The binder covers a surface of protein PH0010 from Pyrococcus horikoshii where tryptophans lie among acidic side chains and a lysine, beside a loop presenting an arginine and a phenylalanine.

Target sequence: MVFKIKDEWGEFLVRLARRAIEEYLKTGKEIEPPKDTPPELWEKMGVFVTLNRYNVPPQTALRGCIGFPTPIYPLVEATIKAAIYSAVDDPRFPPVKLEEMDNLVVEVSVLTPPELIEGPPEERPRKIKVGRDGLIVEKGIYSGLLLPQVPVEWGWDEEEFLAETCWKAGLPPDCWLDEDTKVYKFTAEIFEEEYPRGPIKRKPLV

Starting minibinder, 88 residues: NRILREIEEIKRKIRNAIKRLTELAKEGKRDSEEYKRTYAEYLKLEGQLIVKLVELAVSYGYDKELLVKYAIEHPGDVHDDHYFLLRR

Structure prediction before any mutation:
Amino acid sequence: MVFKIKDEWGEFLVRLARRAIEEYLKTGKEIEPPKDTPPELWEKMGVFVTLNRYNVPPQTALRGCIGFPTPIYPLVEATIKAAIYSAVDDPRFPPVKLEEMDNLVVEVSVLTPPELIEGPPEERPRKIKVGRDGLIVEKGIYSGLLLPQVPVEWGWDEEEFLAETCWKAGLPPDCWLDEDTKVYKFTAEIFEEEYPRGPIKRKPLV
Amino acid sequence: NRILREIEEIKRKIRNAIKRLTELAKEGKRDSEEYKRTYAEYLKLEGQLIVKLVELAVSYGYDKELLVKYAIEHPGDVHDDHYFLLRR
């Protein structure tokens, strides 16, 4: 079943993510899901929470991004956990300080279930669309994931997107041509503050 | 910006290497000398890209030591906007 996140649920999740971070930075404790959580947000779904610096060049905006691409938690719980981890447990960055939150934009990306791409490997580029799909590549113990916005931001075509997802997995860039390599596609529904603490908008992938 | 221009040139070379590797793989020539040379060049280019992306991040105030450590431990992550520096 295709699940689509309503705008009001996206707004709920983004505001929840900010609150989870700020309460954690104040108290050291993970908040519980609010009692008024829409029932639909208890479904298990993949999620990423992204913190971006506001009013800086896009290439240097990233401040933290952690997620659960596999739907192992109810979405509301996954969002709280991913938000906190993005702020304080991203190994690329020092932990966020509470005062810094005034200069960060919060974004929540909800991932649709991955779909295995079937058919001859040579046809895989034709079944993928840059600007719509994220990719997961798996071969043996190797696995890698790239979100749908990545190839758009890099200016890749579909073959480059496949190749770079293989590279992300630790594999040669042409490994997607192998029949024993599994390739999955998914999409994301993205909601973001327009500016720190500002209105929540659904963000197009392109 | 000089760093951005260098990054774009490296990206162009990587694109060309990927296309050639893909062509050779489709022709069953992964054991060829051309494939081996092109793959070595691809790896060199990816390493150069990592260096330039770290330089760019440092120029905007990011912590060099954390980024270098992360890039060494996760070399495939340089293209993911959530792991290195690109905004979505």

Every structure and binding outcome here comes from prediction, not measurement.

Binder helix 1 runs past target E160 toward D174, helix 2 crosses W167 and W154, and helix 3 rests on R92 and F93. Helix 4 reaches W154, E164 and K168. Residues numbered above 88 always belong to the target; lower numbers are the binder's unless marked otherwise. Each round mutates the template, the best design so far.

## Round 1

A25D/L49Y/L67Q comes out far behind the starting design in the prediction. On helix 1, D25 brings a negative charge close to target D174 and D178, which probably repel it. Y49 largely loses leucine's contact with W154, while Q67 trades packing against R92 for a hydrogen bond to its backbone. The binder shifts, and any of the three may contribute.

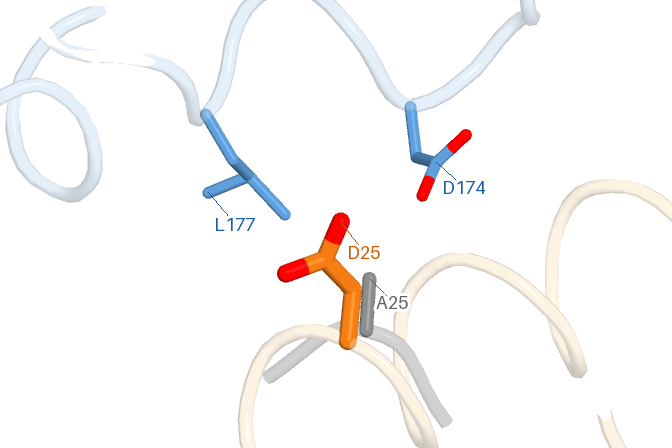
A25D beside target D174 and L177, with the old side chain gray, the new one orange and target residues blue. The close-ups each come from a single predicted structure, whose polar contacts are dashed; the text counts only contacts that most of the models share.

## Round 2

E46K/H79E/L86M comes out ahead in the prediction and becomes the template. On helix 2, E46 sits near the like charge of target E164; K46 makes a salt bridge there and still lies against W167. That plausibly outweighs placing E79 near E164 and losing histidine's hydrogen bond. E79 bonds to W154 through its backbone, and M86 keeps leucine's contact with that ring.

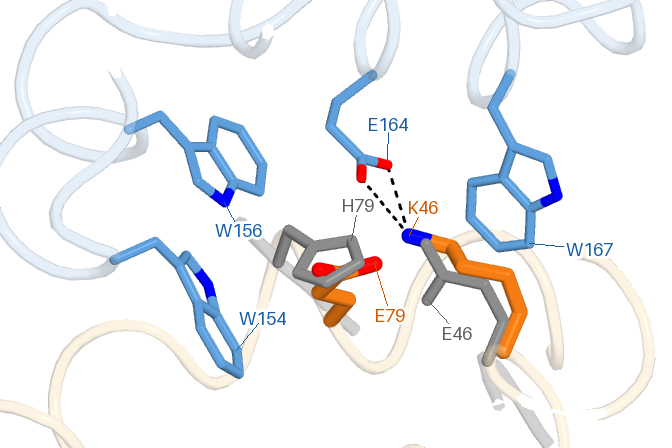
H79E and E46K among target W154, W156, E164 and W167.

## Round 3

T22I/D80S/Y83H probably falls behind in the prediction, so the template stays. The larger I22 gains contact with target E159, D174 and W176. On helix 4, S80 reduces the K168 salt bridge to a hydrogen bond, and H83 bonds to E153 instead of Q149, losing tyrosine's packing against V150. The likely loss cannot be assigned to one mutation.

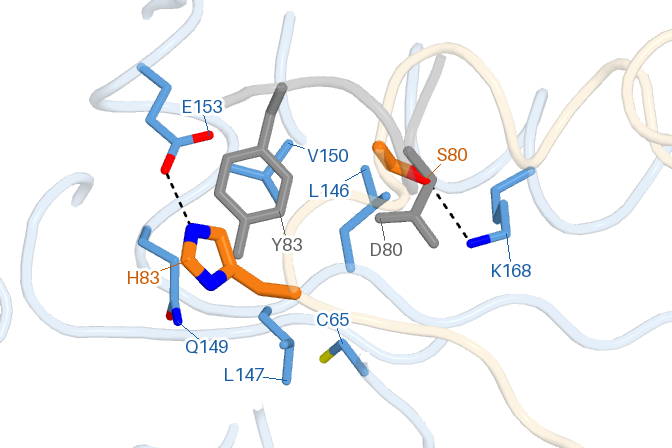
Y83H and D80S near target Q149, V150, E153 and K168, with the old binder overlaid on the new pose.

## Round 4

With E79V/D81Y/Y83K, the prediction is about level and the template is kept. V79 removes a negative charge near target E164 and nestles against L146, V150 and W156, while K83 forms a salt bridge with E153. However, the backbone bonds from 79 to W154 and from 81 to R92 disappear. Gains and losses may cancel.

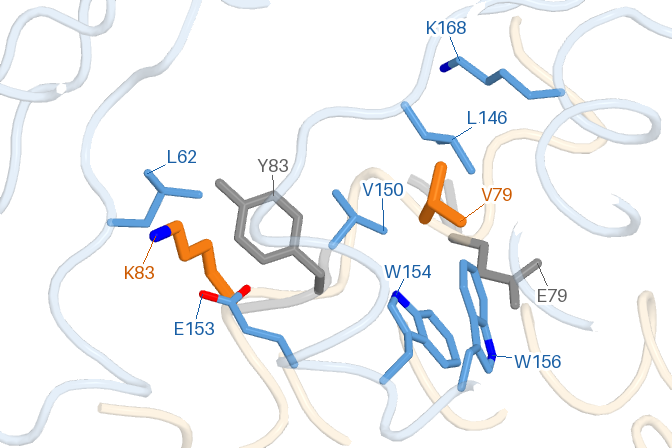
E79V and Y83K with target L62, L146, V150, E153 and W156.

## Round 5

The prediction puts R15V/L21Y/D77Y far behind. Two salt bridges, from R15 to target E160 and from D77 to K168, give way to simple packing. Y21 adds contact with D174, but the binder moves and K11 loses its bond to the W154 backbone. Uncharged side chains may be poor substitutes when both charge pairs go together.

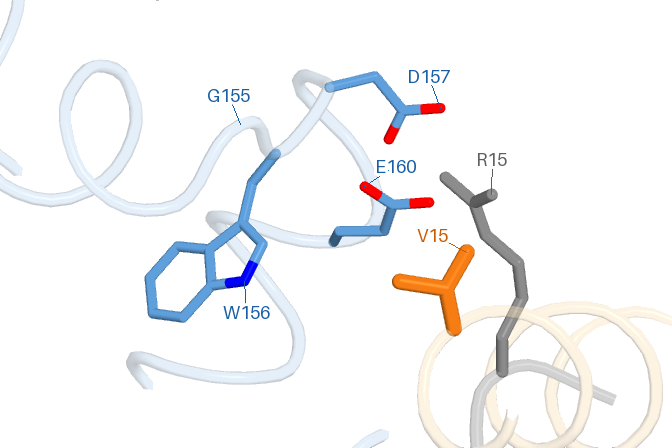
R15V beside target G155, W156, D157 and E160.

## Round 6

R15K/K46Q/G76A comes out behind in the prediction. K15 pairs with target D157 instead of E160, Q46 holds E164 by a hydrogen bond rather than a salt bridge, and A76 adds a methyl against W167. Modest as these changes look, the binder repositions and Y62 loses its bonds to the backbone of target Q59 and T60.

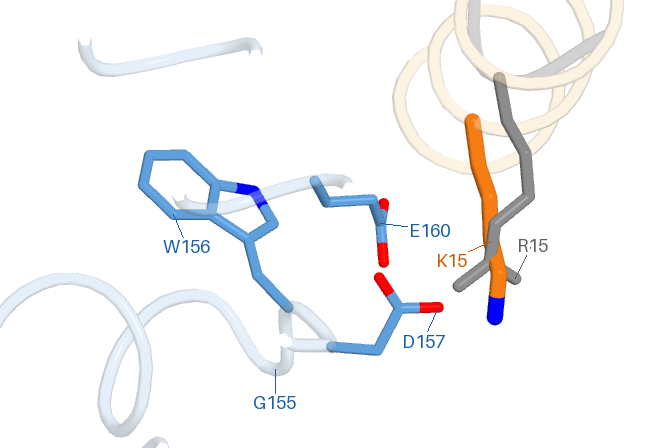
R15K beside target G155, W156, D157 and E160.

## Round 7

K46L/Y70L/H82Q lands far behind in the prediction. L46 still touches target W167 but offers E164 no polar partner, and L70 on helix 3 loses the ring's contact with P91. Q82 gains hydrogen bonds to E153 and W154, yet the binder shifts and Y39 leaves P172 and P173. The new bonds apparently cannot compensate.

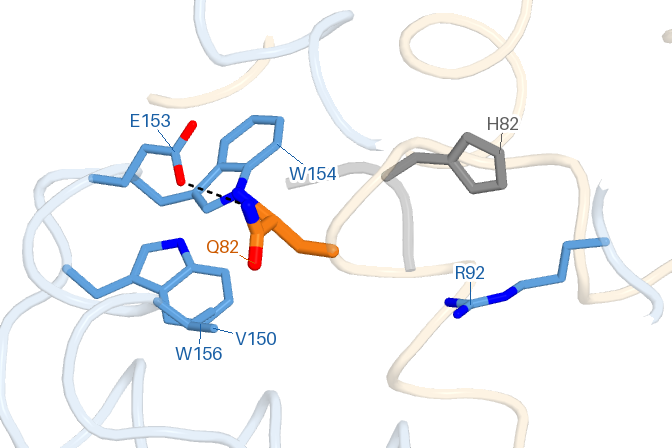
H82Q among target R92, V150, E153 and W154.

## Round 8

K46Q/E79Q/Y83H trails the template in the prediction. Both glutamines hydrogen-bond to target E164, replacing one attractive and one repulsive charge pair, and Q79 reaches W156. H83 leaves tyrosine's site on Q149, V150 and E153 for target F48 and R92. Vacating that patch may be the cost, though it is not tested alone.

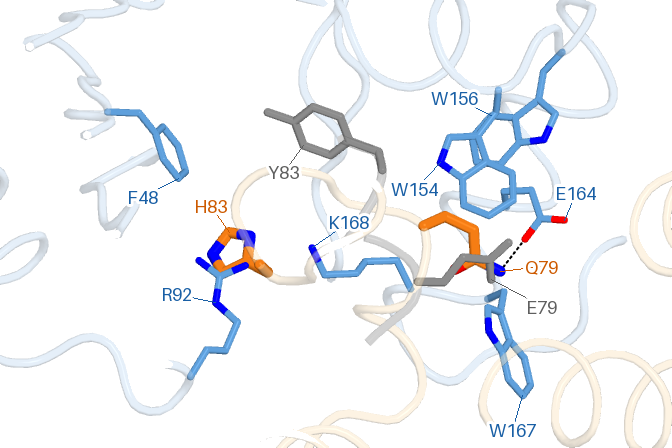
E79Q and Y83H with target F48, R92, W154, W156 and E164.

## Round 9

Y70F/G76Q/D80S edges slightly ahead in the prediction, and all three mutations carry forward. F70 keeps contact with target P91 and R92, suggesting that the hydroxyl is dispensable. Q76 lays a side chain against W167, which glycine only grazes. This may offset S80 giving up L146 and holding K168 by only a hydrogen bond.

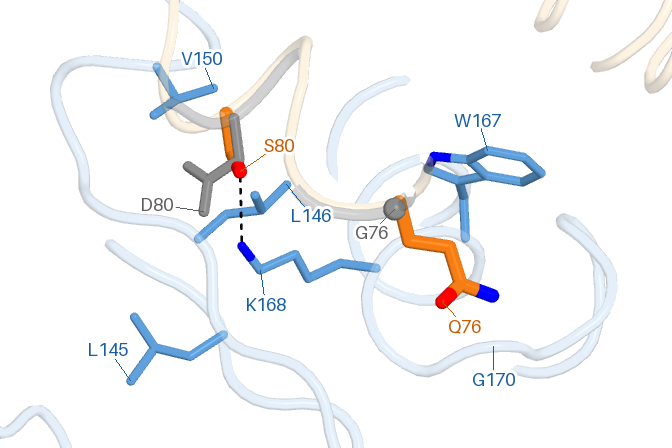
D80S and G76Q near target L146, V150, W167 and K168.

## Round 10

K46E/Q76F/E79F comes out behind the new template in the prediction. E46 again faces the like charge of target E164, a probable penalty. F76 spreads across W167, K168 and G170, but F79 scarcely reaches W154 and loses its backbone bond there. L53 also loses contact with that tryptophan.

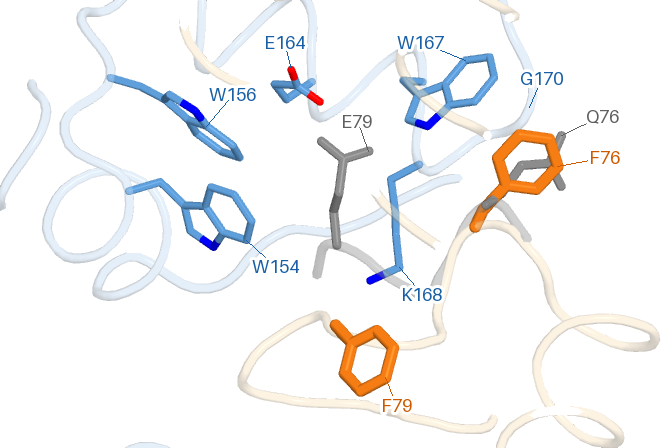
Q76F and E79F with target W154, W167, K168 and G170.

## Round 11

Y62F/D77Y/S80D roughly ties in the prediction, leaving the template in place. In the loop after helix 2, F62 keeps packing against target T60 and F93 but lacks the hydroxyl that bonds to target backbone. Y77 loses the K168 salt bridge while D80 supplies one, so either position may be able to serve this lysine.

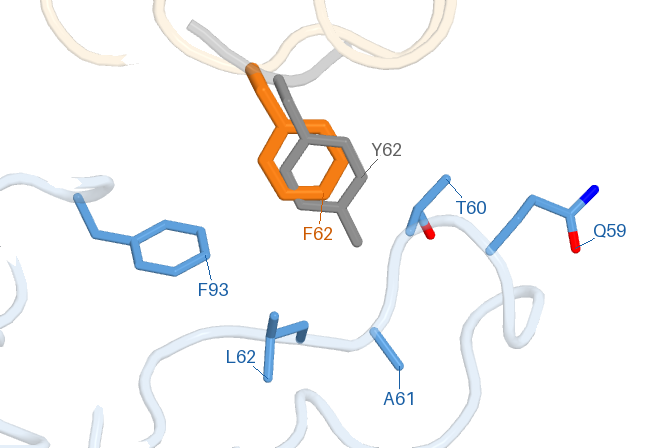
Y62F beside target Q59, T60, L62 and F93.

## Round 12

The prediction for A25V/D81F/M86L is about even, and none is carried forward. V25 adds contact with target L177, and L86 touches W154 as methionine does. F81 exchanges a K168 salt bridge and a backbone bond to R92 for packing against target L62, R92 and F93, perhaps a fair trade.

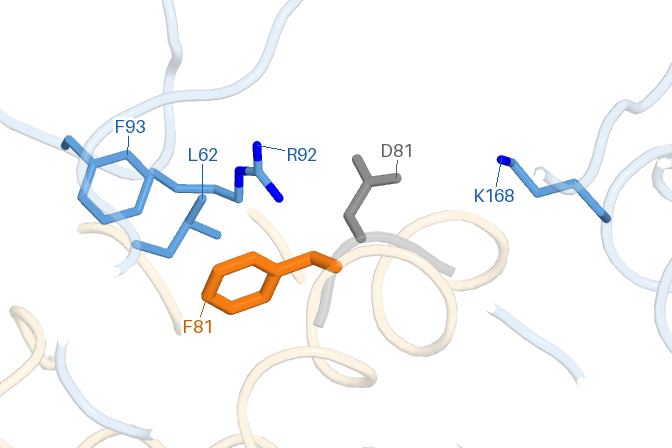
D81F among target L62, R92, F93 and K168.

## Round 13

K46Q/E79Q/H82F moves ahead in the prediction and becomes the template. Both amides hydrogen-bond to target E164, and Q79 sheds the repelling charge while adding contact with W156. F82 lies against R92, as histidine does. The same glutamines trail in round 8, so the difference may lie in keeping Y83, adding F82 or inheriting the round 9 mutations.

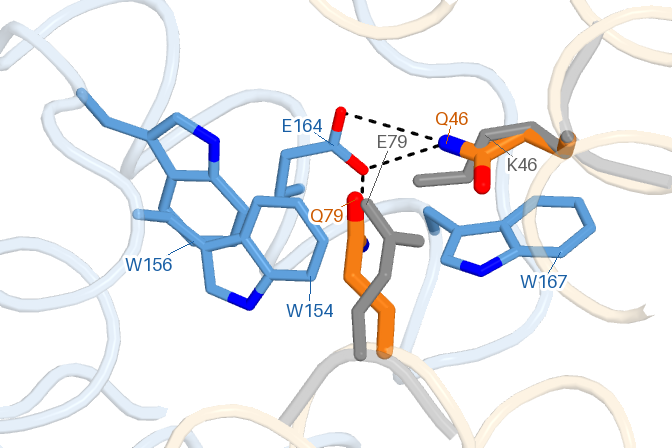
E79Q and K46Q among target W154, W156, E164 and W167.

## Round 14

T22I/Q46K/Y83H finishes about level in the prediction, and the template stands. I22 again adds packing around target W176. K46 restores the E164 salt bridge, while Q79 loses its bond to that residue. This time H83 stays on Q149, V150 and E153, which suggests that covering the patch matters more than which ring does it.

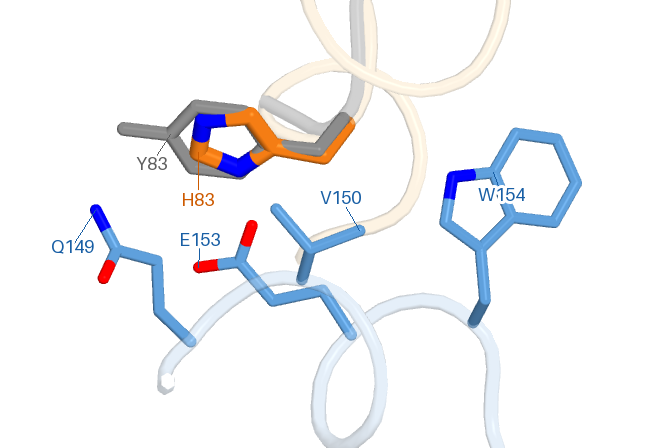
Y83H against target Q149, V150, E153 and W154.

## Round 15

R15K/Y60K/Q79D drops behind in the prediction. K15 pairs with target D157 and E160 but loses the bond to the G155 backbone, and K60 no longer touches target T60. D79 puts a carboxylate beside E164, and the hydrogen bonds to E164 from positions 42, 46 and 79 all vanish, a plausible source of the loss.

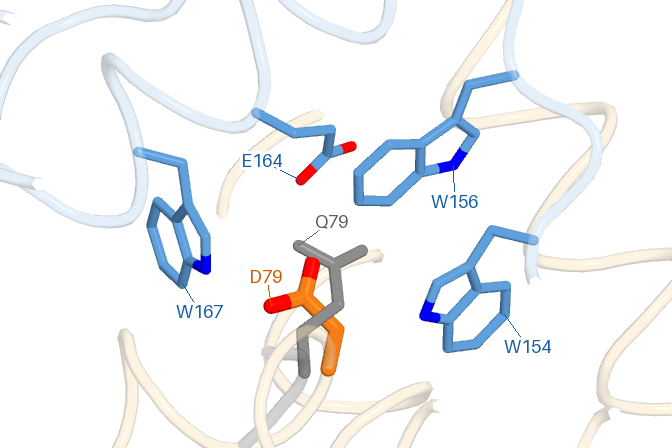
Q79D near target W154, W156, E164 and W167.

## Round 16

Y39V/Q79R/M86L comes out slightly behind in the prediction. The short V39 loses tyrosine's packing against target P172 and P173. R79 forms a salt bridge with E164 and keeps contact with W154 and W156, though Y42 loses its E164 bond. L86 preserves methionine's contacts. Uncovering the prolines may cost more than the bridge returns.

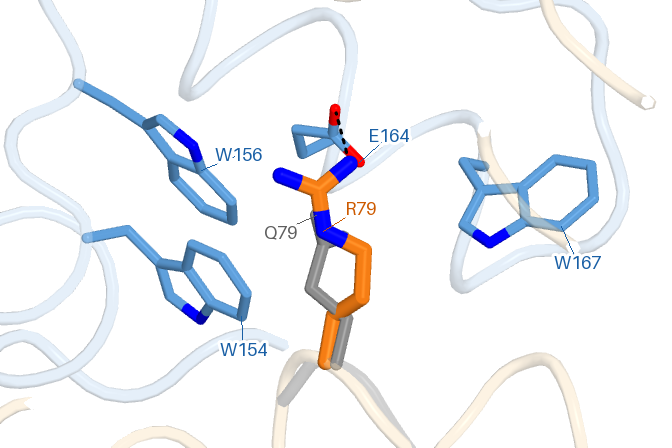
Q79R near target W154, W156, E164 and W167.

## The final design

The round 13 template is the best overall, far ahead of the start in the prediction. It differs from the start by E46Q/Y70F/G76Q/H79Q/D80S/H82F/L86M.

Final sequence: NRILREIEEIKRKIRNAIKRLTELAKEGKRDSEEYKRTYAEYLKLQGQLIVKLVELAVSYGYDKELLVKFAIEHPQDVQSDFYFLMRR

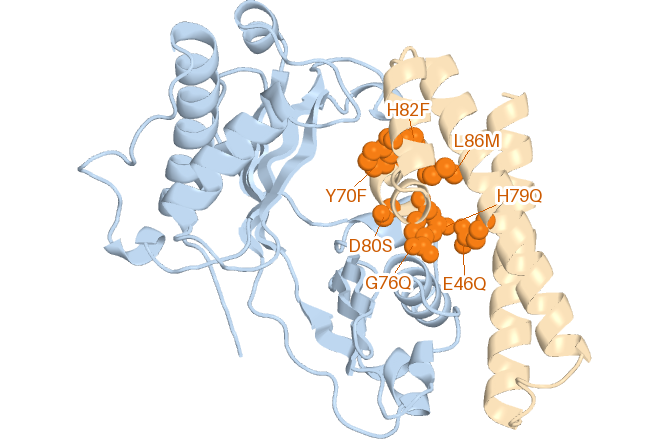
The final complex, with the target pale blue, the binder pale orange and side chains changed from the start as orange spheres.

Because mutations arrive in threes, the preferences at single positions are inferences. The predictions favor polar partners for target E164 that can also lie against tryptophan: glutamine or lysine at binder position 46, and glutamine at 79. Around them, L49, L53 and methionine or leucine at 86 cover W154, while Y42 and Q76 cover W167.

They also favor aromatic rings at 39 against P172 and P173, at 62 against F93, at 70 and 82 against R92, and at 83 over Q149, V150 and E153. Complementary charges complete the interface, with R15 facing E160, R30 facing D174 and D178, and an aspartate at 77 or 80 facing K168.

The predictions argue against acids at 25 or 46 and aspartate at 79, all of which face target carboxylates. They also discourage swapping the rings at 39 and 70 for smaller aliphatic side chains, or giving up the salt bridges from 15 and 77 together.